Designing a minibinder for a U2A'/phosphoprotein 32 family protein

The target is a U2A'/phosphoprotein 32 family A C-terminal domain-containing protein from jawed vertebrates (Gnathostomata), possibly one domain of it. The binding site spans a row of strands and their flanking loops, mixing aromatic, aliphatic and acidic side chains.

Target sequence: MDHLTSGQHSQPSNASSFQWLSFAYQGLTEIPYDTILTQTDTLEVLDLSYNLLEEYPSLNSLNLEKLSTLILDCNNYTSHIKFPYMPSVTALFINKNKINNLHMFVEEIRQKFPNIKILSMMNNEAAPSFVNGGSLTQYKDYRQYVISQIPGLEILDDTEVLEKERAQARKTYQLQQSSHSSRTRKDMKHVFL

Starting binder sequence: SKALERYLKKTKLMGKVARKMSEAEADPESDEKYEEAYEAYLEAFEDDPDPLSEEKFKKAVKKAIESGSLILLIGFLILKLKKLIPEQDAKDQ

The two are predicted to dock like this:
């Protein structure tokens, strides 16, 4: 055994091969599947920011087993977006898009991203804040709703989800569910904005 | 454009942070790996007026590795970094 044997294993280390692929600012109107398909078993971060994307088509052959972070900021995604099932993704960034129906969008996220821990959707109409003219009350209602629908969520937008917030969200929506006639409650109408 | 250049520079630096943090996860007993990750962090976050200290950063990485949550920490750092990237349309004044 000589020194050269230990040196030969260092060039392509898995730790040094953390795969971050960016197609930002490319004027894309569709996802560039040719390149993505060549890296399906190693890709950890996919950045598609600052494009003209409106869809995320389901391609049955895509096997992104290590994809943990998907960045879709500054595109044209709407609340009607449909994702493929993406159980490896723990972080979704979709800030500055065209999402205007919170209930529809959150339902899609809950179904397609079962292991999501970070959701950032700031600067969408569906996510009211000071930046888009939303009141503090609207912001807090928005947070409680999302937290109640995605119980594993650890960070929403730029703020950690506190255990107090989880407890408050459970209480708000536990009462709502036990009633069944939520459309007859004045207070509950504001939750589904 | 200038917006593209700024974005690519920051995301390349963040990719280096993530890679160095992953190298520390692969060799968690190497103080050298944590030091390399912190150096990458400082470069990526040079515009942050209140960056994490070396002690706090290394502690956060070690805790994330021990709890199997390094990906969560990386995602949080990406979120913070994107807030530091200037937006063209809001700052023409």
């Amino acid at each position: 055994m000589d020194h050269l044997t230990s040196g030969q294993h260092s060039q392509p280390s898995n730790a040094s091969s953390f795969q971050w692929l960016s197609f930002a600012y490319q004027g894309l109107t569709e996802i560039p599947y040719d390149t993505i398909l060549t890296q399906t078993d190693t890709l950890e971060v996919l950045d598609l920011s600052y494009n003209l994307l409106e869809e995320y088509p389901s391609l049955n052959s895509l096997n992104l087993e290590k994809l943990s972070t998907l960045i879709l900021d500054c595109n044209n995604y709407t609340s009607h977006i449909k994702f493929p099932y993406m159980p490896s993704v723990t972080a979704l960034f979709i800030n500055k898009n065209k999402i205007n129906n919170l209930h529809m969008f959150v339902e899609e996220i809950r179904q397609k991203f079962p292991n999501i821990k970070i959701l950032s959707m700031m600067n969408n109409e569906a996510a009211p804040s000071f930046v888009n003219g939303g009141s503090l009350t609207q912001y807090k209602d928005y947070r409680q709703y999302v937290i109640s629908q995605i119980p594993g969520l650890e960070i929403l937008d730029d703020t950690e989800v506190l255990e107090k917030e989880r407890a408050q969200a459970r209480k708000t929506y536990q009462l709502q569910q036990s009633s069944h006639s939520s459309r007859t409650r004045k207070d509950m109408k504001h939750v589904f904005l | 454009s200038k917006a593209l250049e700024r974005y690519l520079k920051k995301t390349k630096l963040m990719g280096k942070v993530a890679r160095k943090m992953s190298e520390a996860e692969a060799d968690p007993e190497s103080d050298e790996k944590y030091e390399e990750a912190y150096e990458a962090y400082l470069e990526a976050f040079e515009d942050d007026p209140d960056p994490l200290s070396e002690e706090k950063f290394k502690k956060a990485v070690k805790k994330a590795i021990e709890s199997g949550s390094l990906i969560l920490l990386i995602g949080f750092l990406i979120l913070k970094l994107k807030k530091l990237i200037p937006e063209q349309d809001a700052k023409d004044q």

The 93-residue minibinder lays helix 1 against target F18, W20 and Y25, and helix 4 across target F93, I118 and I155. Each variant is compared with its parent, the best design so far. All structures and outcomes here come from computation, not from an assay.

1. Problem: What does L79H do when it puts a polar ring in place of a leucine on binder helix 4? Solution: Predicted binding is much weaker. The leucine rests against target F93 and D158. Histidine keeps F93 and hydrogen bonds to the backbone of target D157, but loses D158. The new bond apparently cannot make up for the leucine's nonpolar fit.

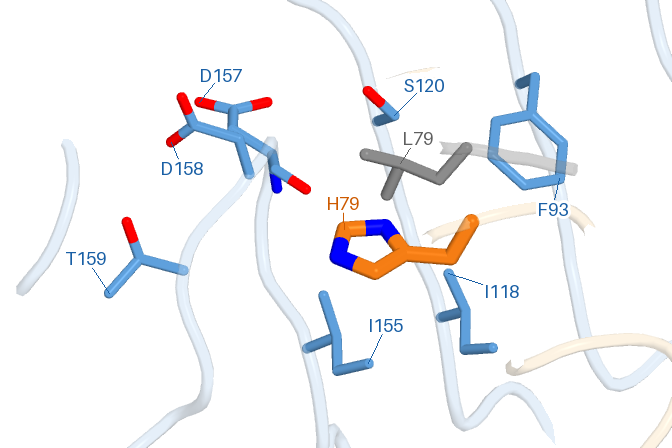
L79H near target F93, D157 and D158, with the old side chain gray, the new one orange and target residues blue. Only one of the repeated predictions is pictured each time, with dashes for its possible hydrogen bonds; the text counts only contacts that most of the models share.

2. Problem: How does S22E, a longer and negatively charged side chain on binder helix 1, fare? Solution: It brings a large predicted loss. The serine only grazes target A15 and F18. The variant cannot be placed reliably on the target, so crowding or an unwelcome charge is only a guess at the cause.

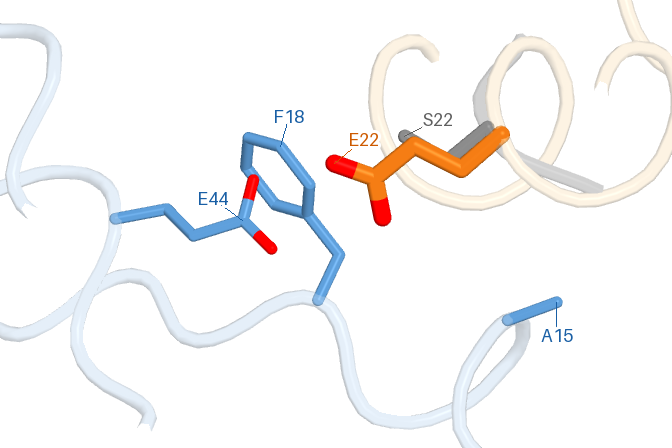
S22E laid onto the parent's pose, beside target A15, F18 and E44.

3. Problem: Y7F removes just a hydroxyl from binder helix 1. What follows? Solution: Predicted binding falls sharply. The tyrosine nestles among target A24, Y25, D47 and Y50 and hydrogen bonds to D47 and S49. Phenylalanine has no group to make those bonds, which is the likely cause, although the variant's own position on the target is uncertain.

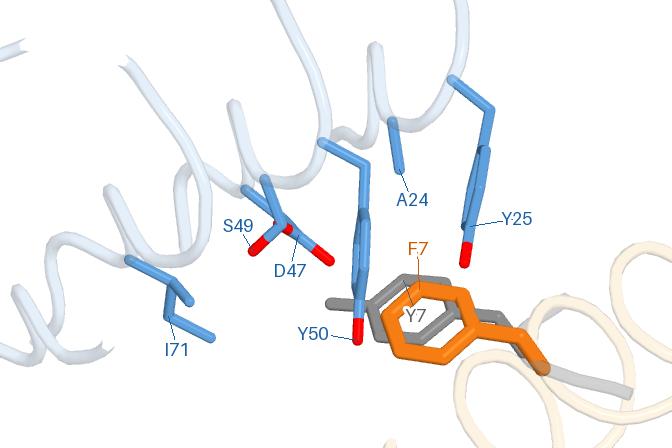
Y7F overlaid on the parent's pose, among target Y25, D47, S49 and Y50.

4. Problem: What happens when I71Y/I78M replaces two isoleucines on binder helix 4? Solution: The pair is predicted to bind far more weakly. In the parent, binder I71 meets target S68, and binder I78 lies against target W20 and F93. A bulky tyrosine or a flexible methionine may spoil that fit, but the modelled complex is unreliable and neither mutation can be blamed separately.

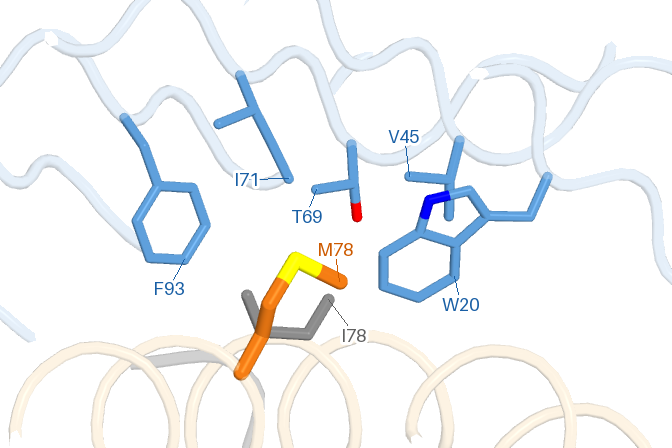
I78M laid onto the parent's pose, near target W20, I71 and F93.

5. Problem: G75A adds a methyl group to binder helix 4. What is its effect? Solution: Predicted binding is stronger, and this variant becomes the parent. Glycine lightly brushes target F93 and I118, and alanine extends that light contact to target T69 and A91. The binder also shifts: its L79 reaches target S120, and its K82 meets target I71 and hydrogen bonds to target S49. The methyl plausibly fills a small gap over the strands, and alanine may also steady the helix.

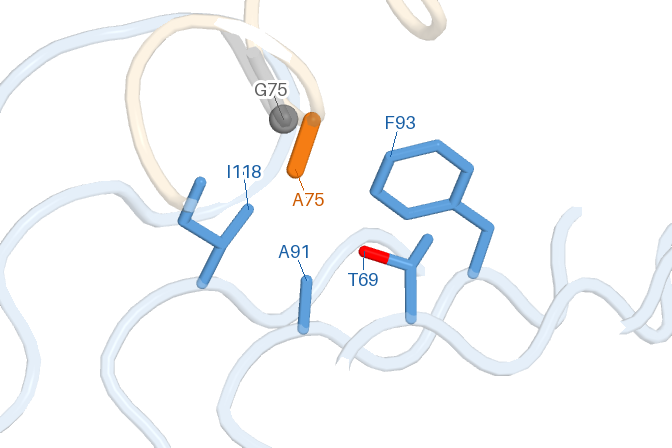
G75A facing target T69, A91, F93 and I118.

6. Problem: With A75 in place, how does the binder respond to L79P? Solution: The result is a predicted loss. Proline still touches target F93 and D158 but not S120. Binder I78 gains target I71, while binder K82 loses its packing against target I71 and D73, and binder E87 against target K96. Proline lacks the backbone hydrogen that a helix uses, so it may disturb this whole stretch.

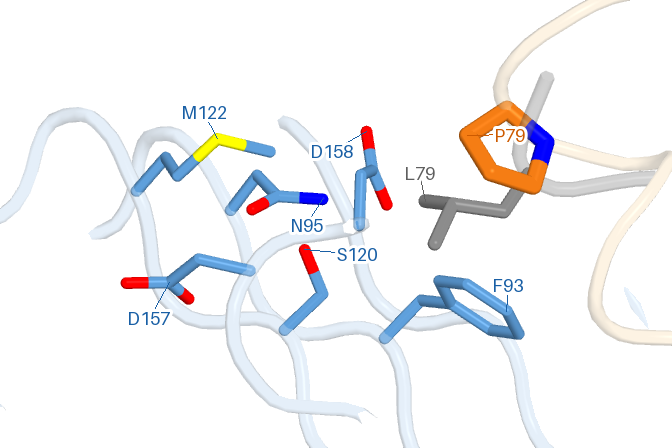
L79P near target F93, S120 and D158.

7. Problem: Where does T11I, a more hydrophobic residue on binder helix 1, leave the design? Solution: Predicted binding is about the same, and the parent stays. Threonine and isoleucine both lean on target W20, suggesting that either branched side chain serves here.

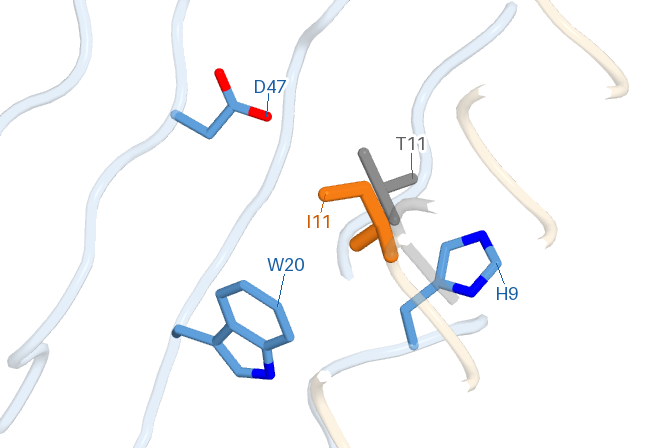
T11I beside target H9, W20 and D47.

8. Problem: What comes of L79A, which puts a small, helix-friendly residue on binder helix 4? Solution: Predicted binding is weaker. Alanine retains target F93 but gives up S120 and D158. Binder K83 picks up target D158, while binder K82 loses target I71 and its hydrogen bond to target S49. Since alanine suits a helix, the losses with histidine, proline and alanine together point to leucine's size and nonpolar shape.

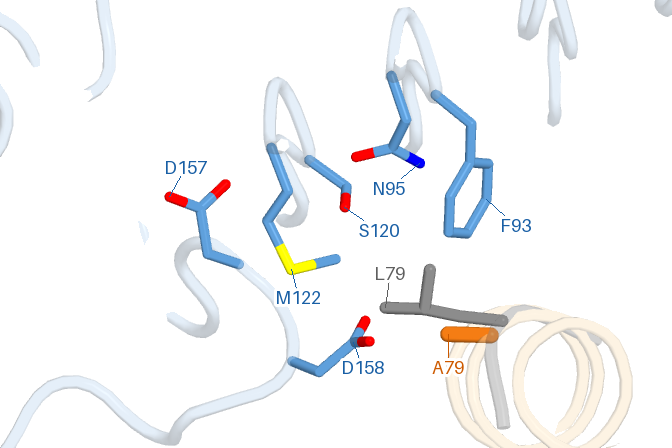
L79A near target F93, S120 and D158.

9. Problem: Y7F/E23Q removes a hydroxyl and a negative charge from binder helix 1. How does the combination do? Solution: It gives a large predicted loss. Phenylalanine stays against target A24, Y25 and Y50 but lacks the hydrogen bonds to D47 and S49, and binder K82 loses its salt bridge to target D73. Binder position 23 makes no lasting contact before or after. Because Y7F alone is so costly in variant 3, the missing hydroxyl is the likelier cause.

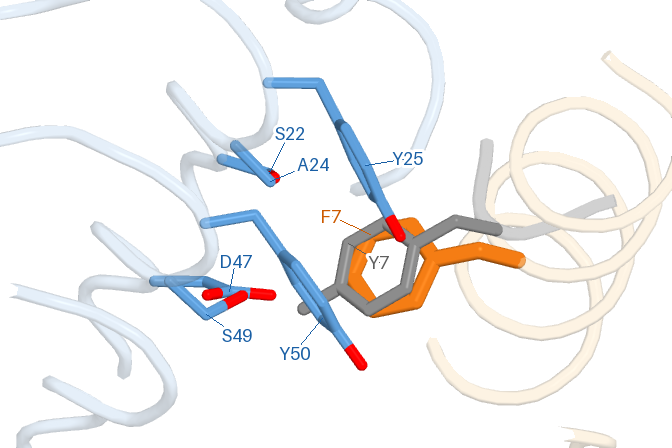
Y7F among target A24, Y25, D47, S49 and Y50.

10. Problem: What does L4K/P86R do by adding positive charge to binder helices 1 and 4? Solution: It yields a predicted gain, and both mutations join G75A in the parent. Lysine lies against target Y25 as leucine does. Arginine forms a salt bridge with target D158, where proline has no stable contact. The binder shifts, bringing its L8, A18 and S22 against target Y25, W20 and F18, respectively. Meanwhile binder T11 leaves target W20, binder L79 leaves target S120, and binder K82 loses its bond to target S49. The new bridge to an acidic loop is an attractive explanation, but neither mutation is tested alone.

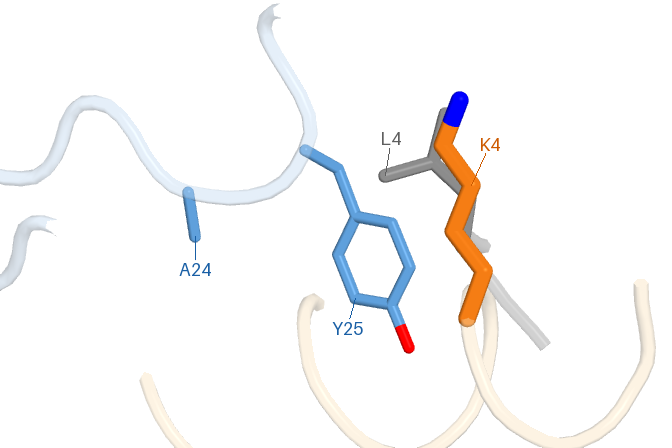
L4K beside target A24 and Y25.

11. Problem: L72F/L73V enlarges one leucine on binder helix 4 and shortens its neighbour. What is the net effect? Solution: Predicted binding holds level, so neither is kept. Phenylalanine retains target K117 and I118 and adds E154, I155, T184 and M188. Valine newly reaches target M188 and F192, while binder I71 loses target F18. Much of the added contact is near the end of the target chain, where it may be worth little.

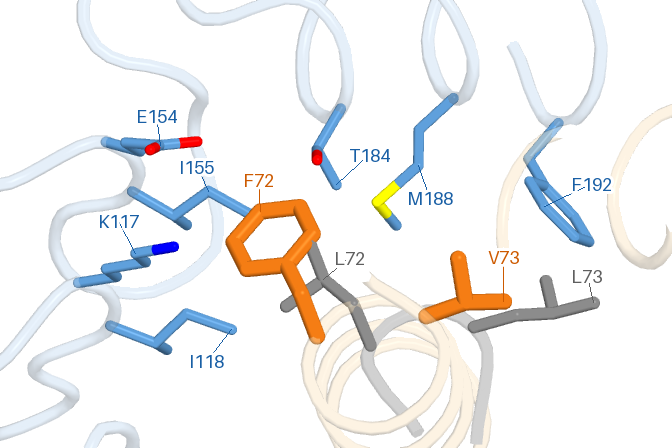
L72F/L73V with target K117, I118, I155, M188 and F192.

12. Problem: How does the design take A60L, a larger side chain on binder helix 3? Solution: There is no appreciable predicted change, and the parent is retained. Neither residue makes a lasting contact with the target, which probably explains the indifference.

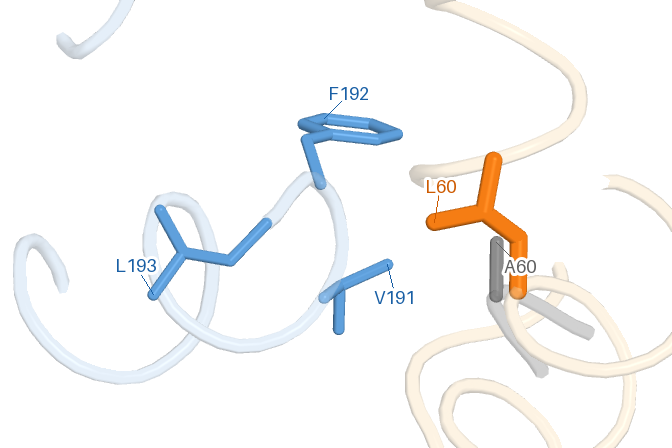
A60L shown with target V191, F192 and L193.

13. Problem: What results when F76K/K82M adds one lysine to binder helix 4 and removes another? Solution: Predicted binding is essentially unchanged, and the pair is set aside. Binder K76 keeps the contact with target I155 and adds a salt bridge to target E154. Binder M82 only skims target I71, giving up F93 and the bridge to D73. Elsewhere, binder A26 and L79 gain target N14 and I155, respectively, and binder A18 loses target W20. The bridges may offset each other, or neither may matter much.

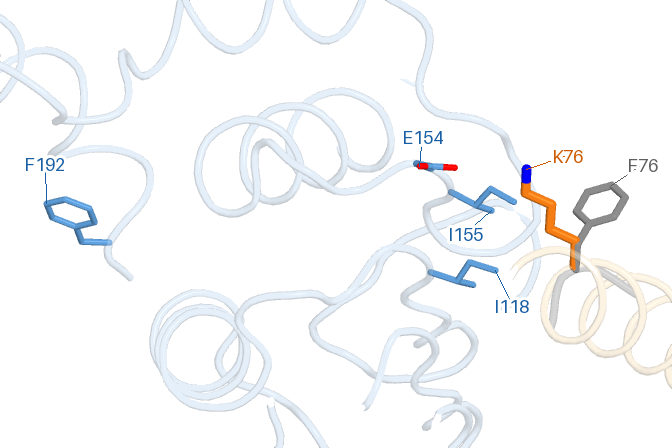
F76K near target I118, E154 and I155.

14. Problem: How does R19E/F76K behave, pairing that lysine with a charge reversal on binder helix 1? Solution: It is neither a predicted gain nor a loss, so the parent stands. Arginine and glutamate alike only graze target F18. Binder K76 again bridges to target E154 and touches I155, which binder L79 also reaches. Lysine's hydrocarbon stem may stand in for the ring, while an exposed salt bridge often adds little.

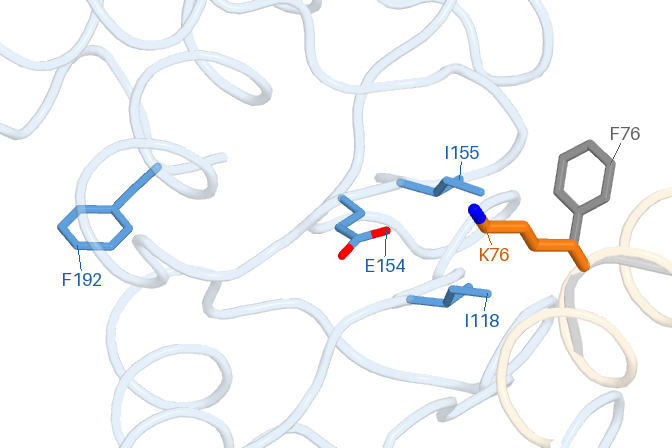
F76K beside target E154, I155 and F192.

15. Problem: And G15Q/F76K, which instead gives a glycine on binder helix 1 a polar side chain? Solution: Predicted binding stays close to the parent's, and the mutations are not carried forward. Where glycine hardly reaches target W20, glutamine lies against it and hydrogen bonds to its backbone. Binder K76 and L79 repeat their contacts from variant 14, binder T11 regains target W20, and binder L8 loses target Y25. The contacts do not explain why the additions bring no benefit.

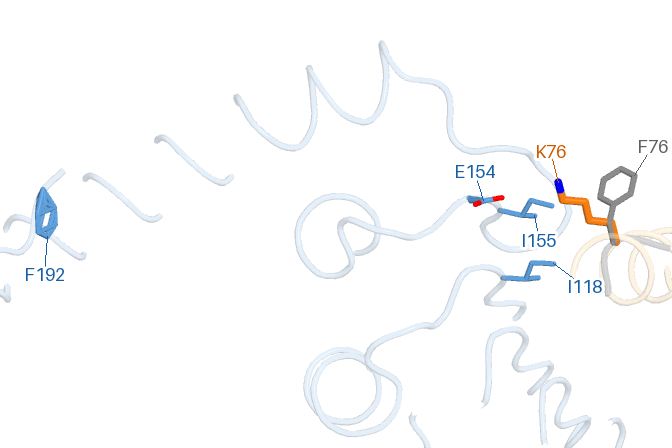
F76K with target I118, E154, I155 and F192.

16. Problem: What does K63E/L73F do, reversing a charge on binder helix 3 and adding a ring to helix 4? Solution: Predicted binding is much as before, and the parent is unchanged. Neither position holds a steady contact with the target in either design, so both mutations probably lie outside the working interface.

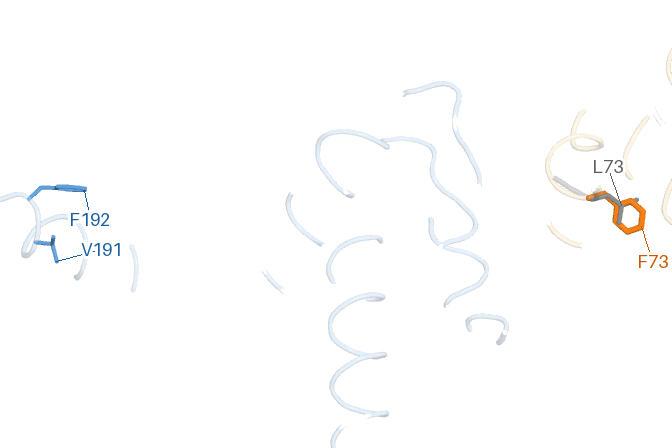
L73F shown with target V191 and F192.

The best design overall is variant 10, carrying L4K/G75A/P86R. Its predicted binding is much stronger than that of the starting design, and its interface is modelled with confidence.

Final binder sequence: SKAKERYLKKTKLMGKVARKMSEAEADPESDEKYEEAYEAYLEAFEDDPDPLSEEKFKKAVKKAIESGSLILLIAFLILKLKKLIREQDAKDQ

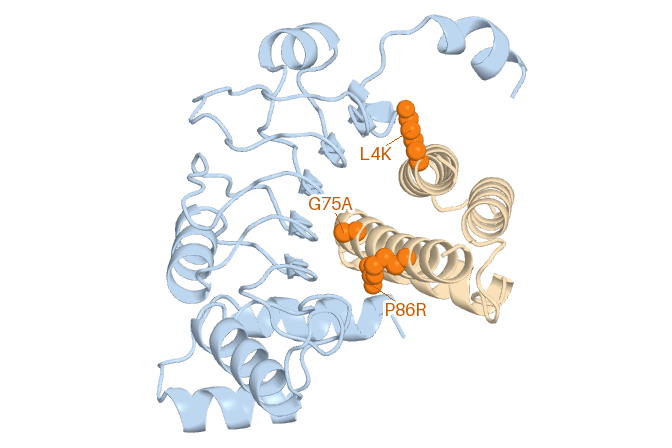
The final complex, with the target pale blue, the binder pale orange and the side chains of L4K/G75A/P86R as orange spheres.

The predictions favor a binder with two clear anchors. On helix 1, position 7 needs a tyrosine, whose ring sits among target A24, Y25 and Y50 while its hydroxyl reaches D47 and S49. On helix 4, position 79 does best with leucine against target F93 and D158. Nearby, alanine is preferred to glycine at binder position 75. Binder K4 and R86 are favored as a pair, one lying on target Y25 and the other bridging to target D158.

Around these, nonpolar binder residues M14, A18, I71, I74 and I78 cover target F18, W20 and F93, although only the isoleucines at 71 and 78 are tested, and only together. Binder positions 11, 72 and 76 accept the alternatives tried, each of which preserves the existing packing.

The predictions argue against removing the binder's Y7 hydroxyl, placing histidine, proline or alanine at 79, putting glutamate at 22, or making I71Y/I78M. Variants that add contact with the end of the target chain, or a salt bridge to target E154, show no predicted gain, so a close fit over the strands and their adjoining loops appears to matter more than added contact for its own sake.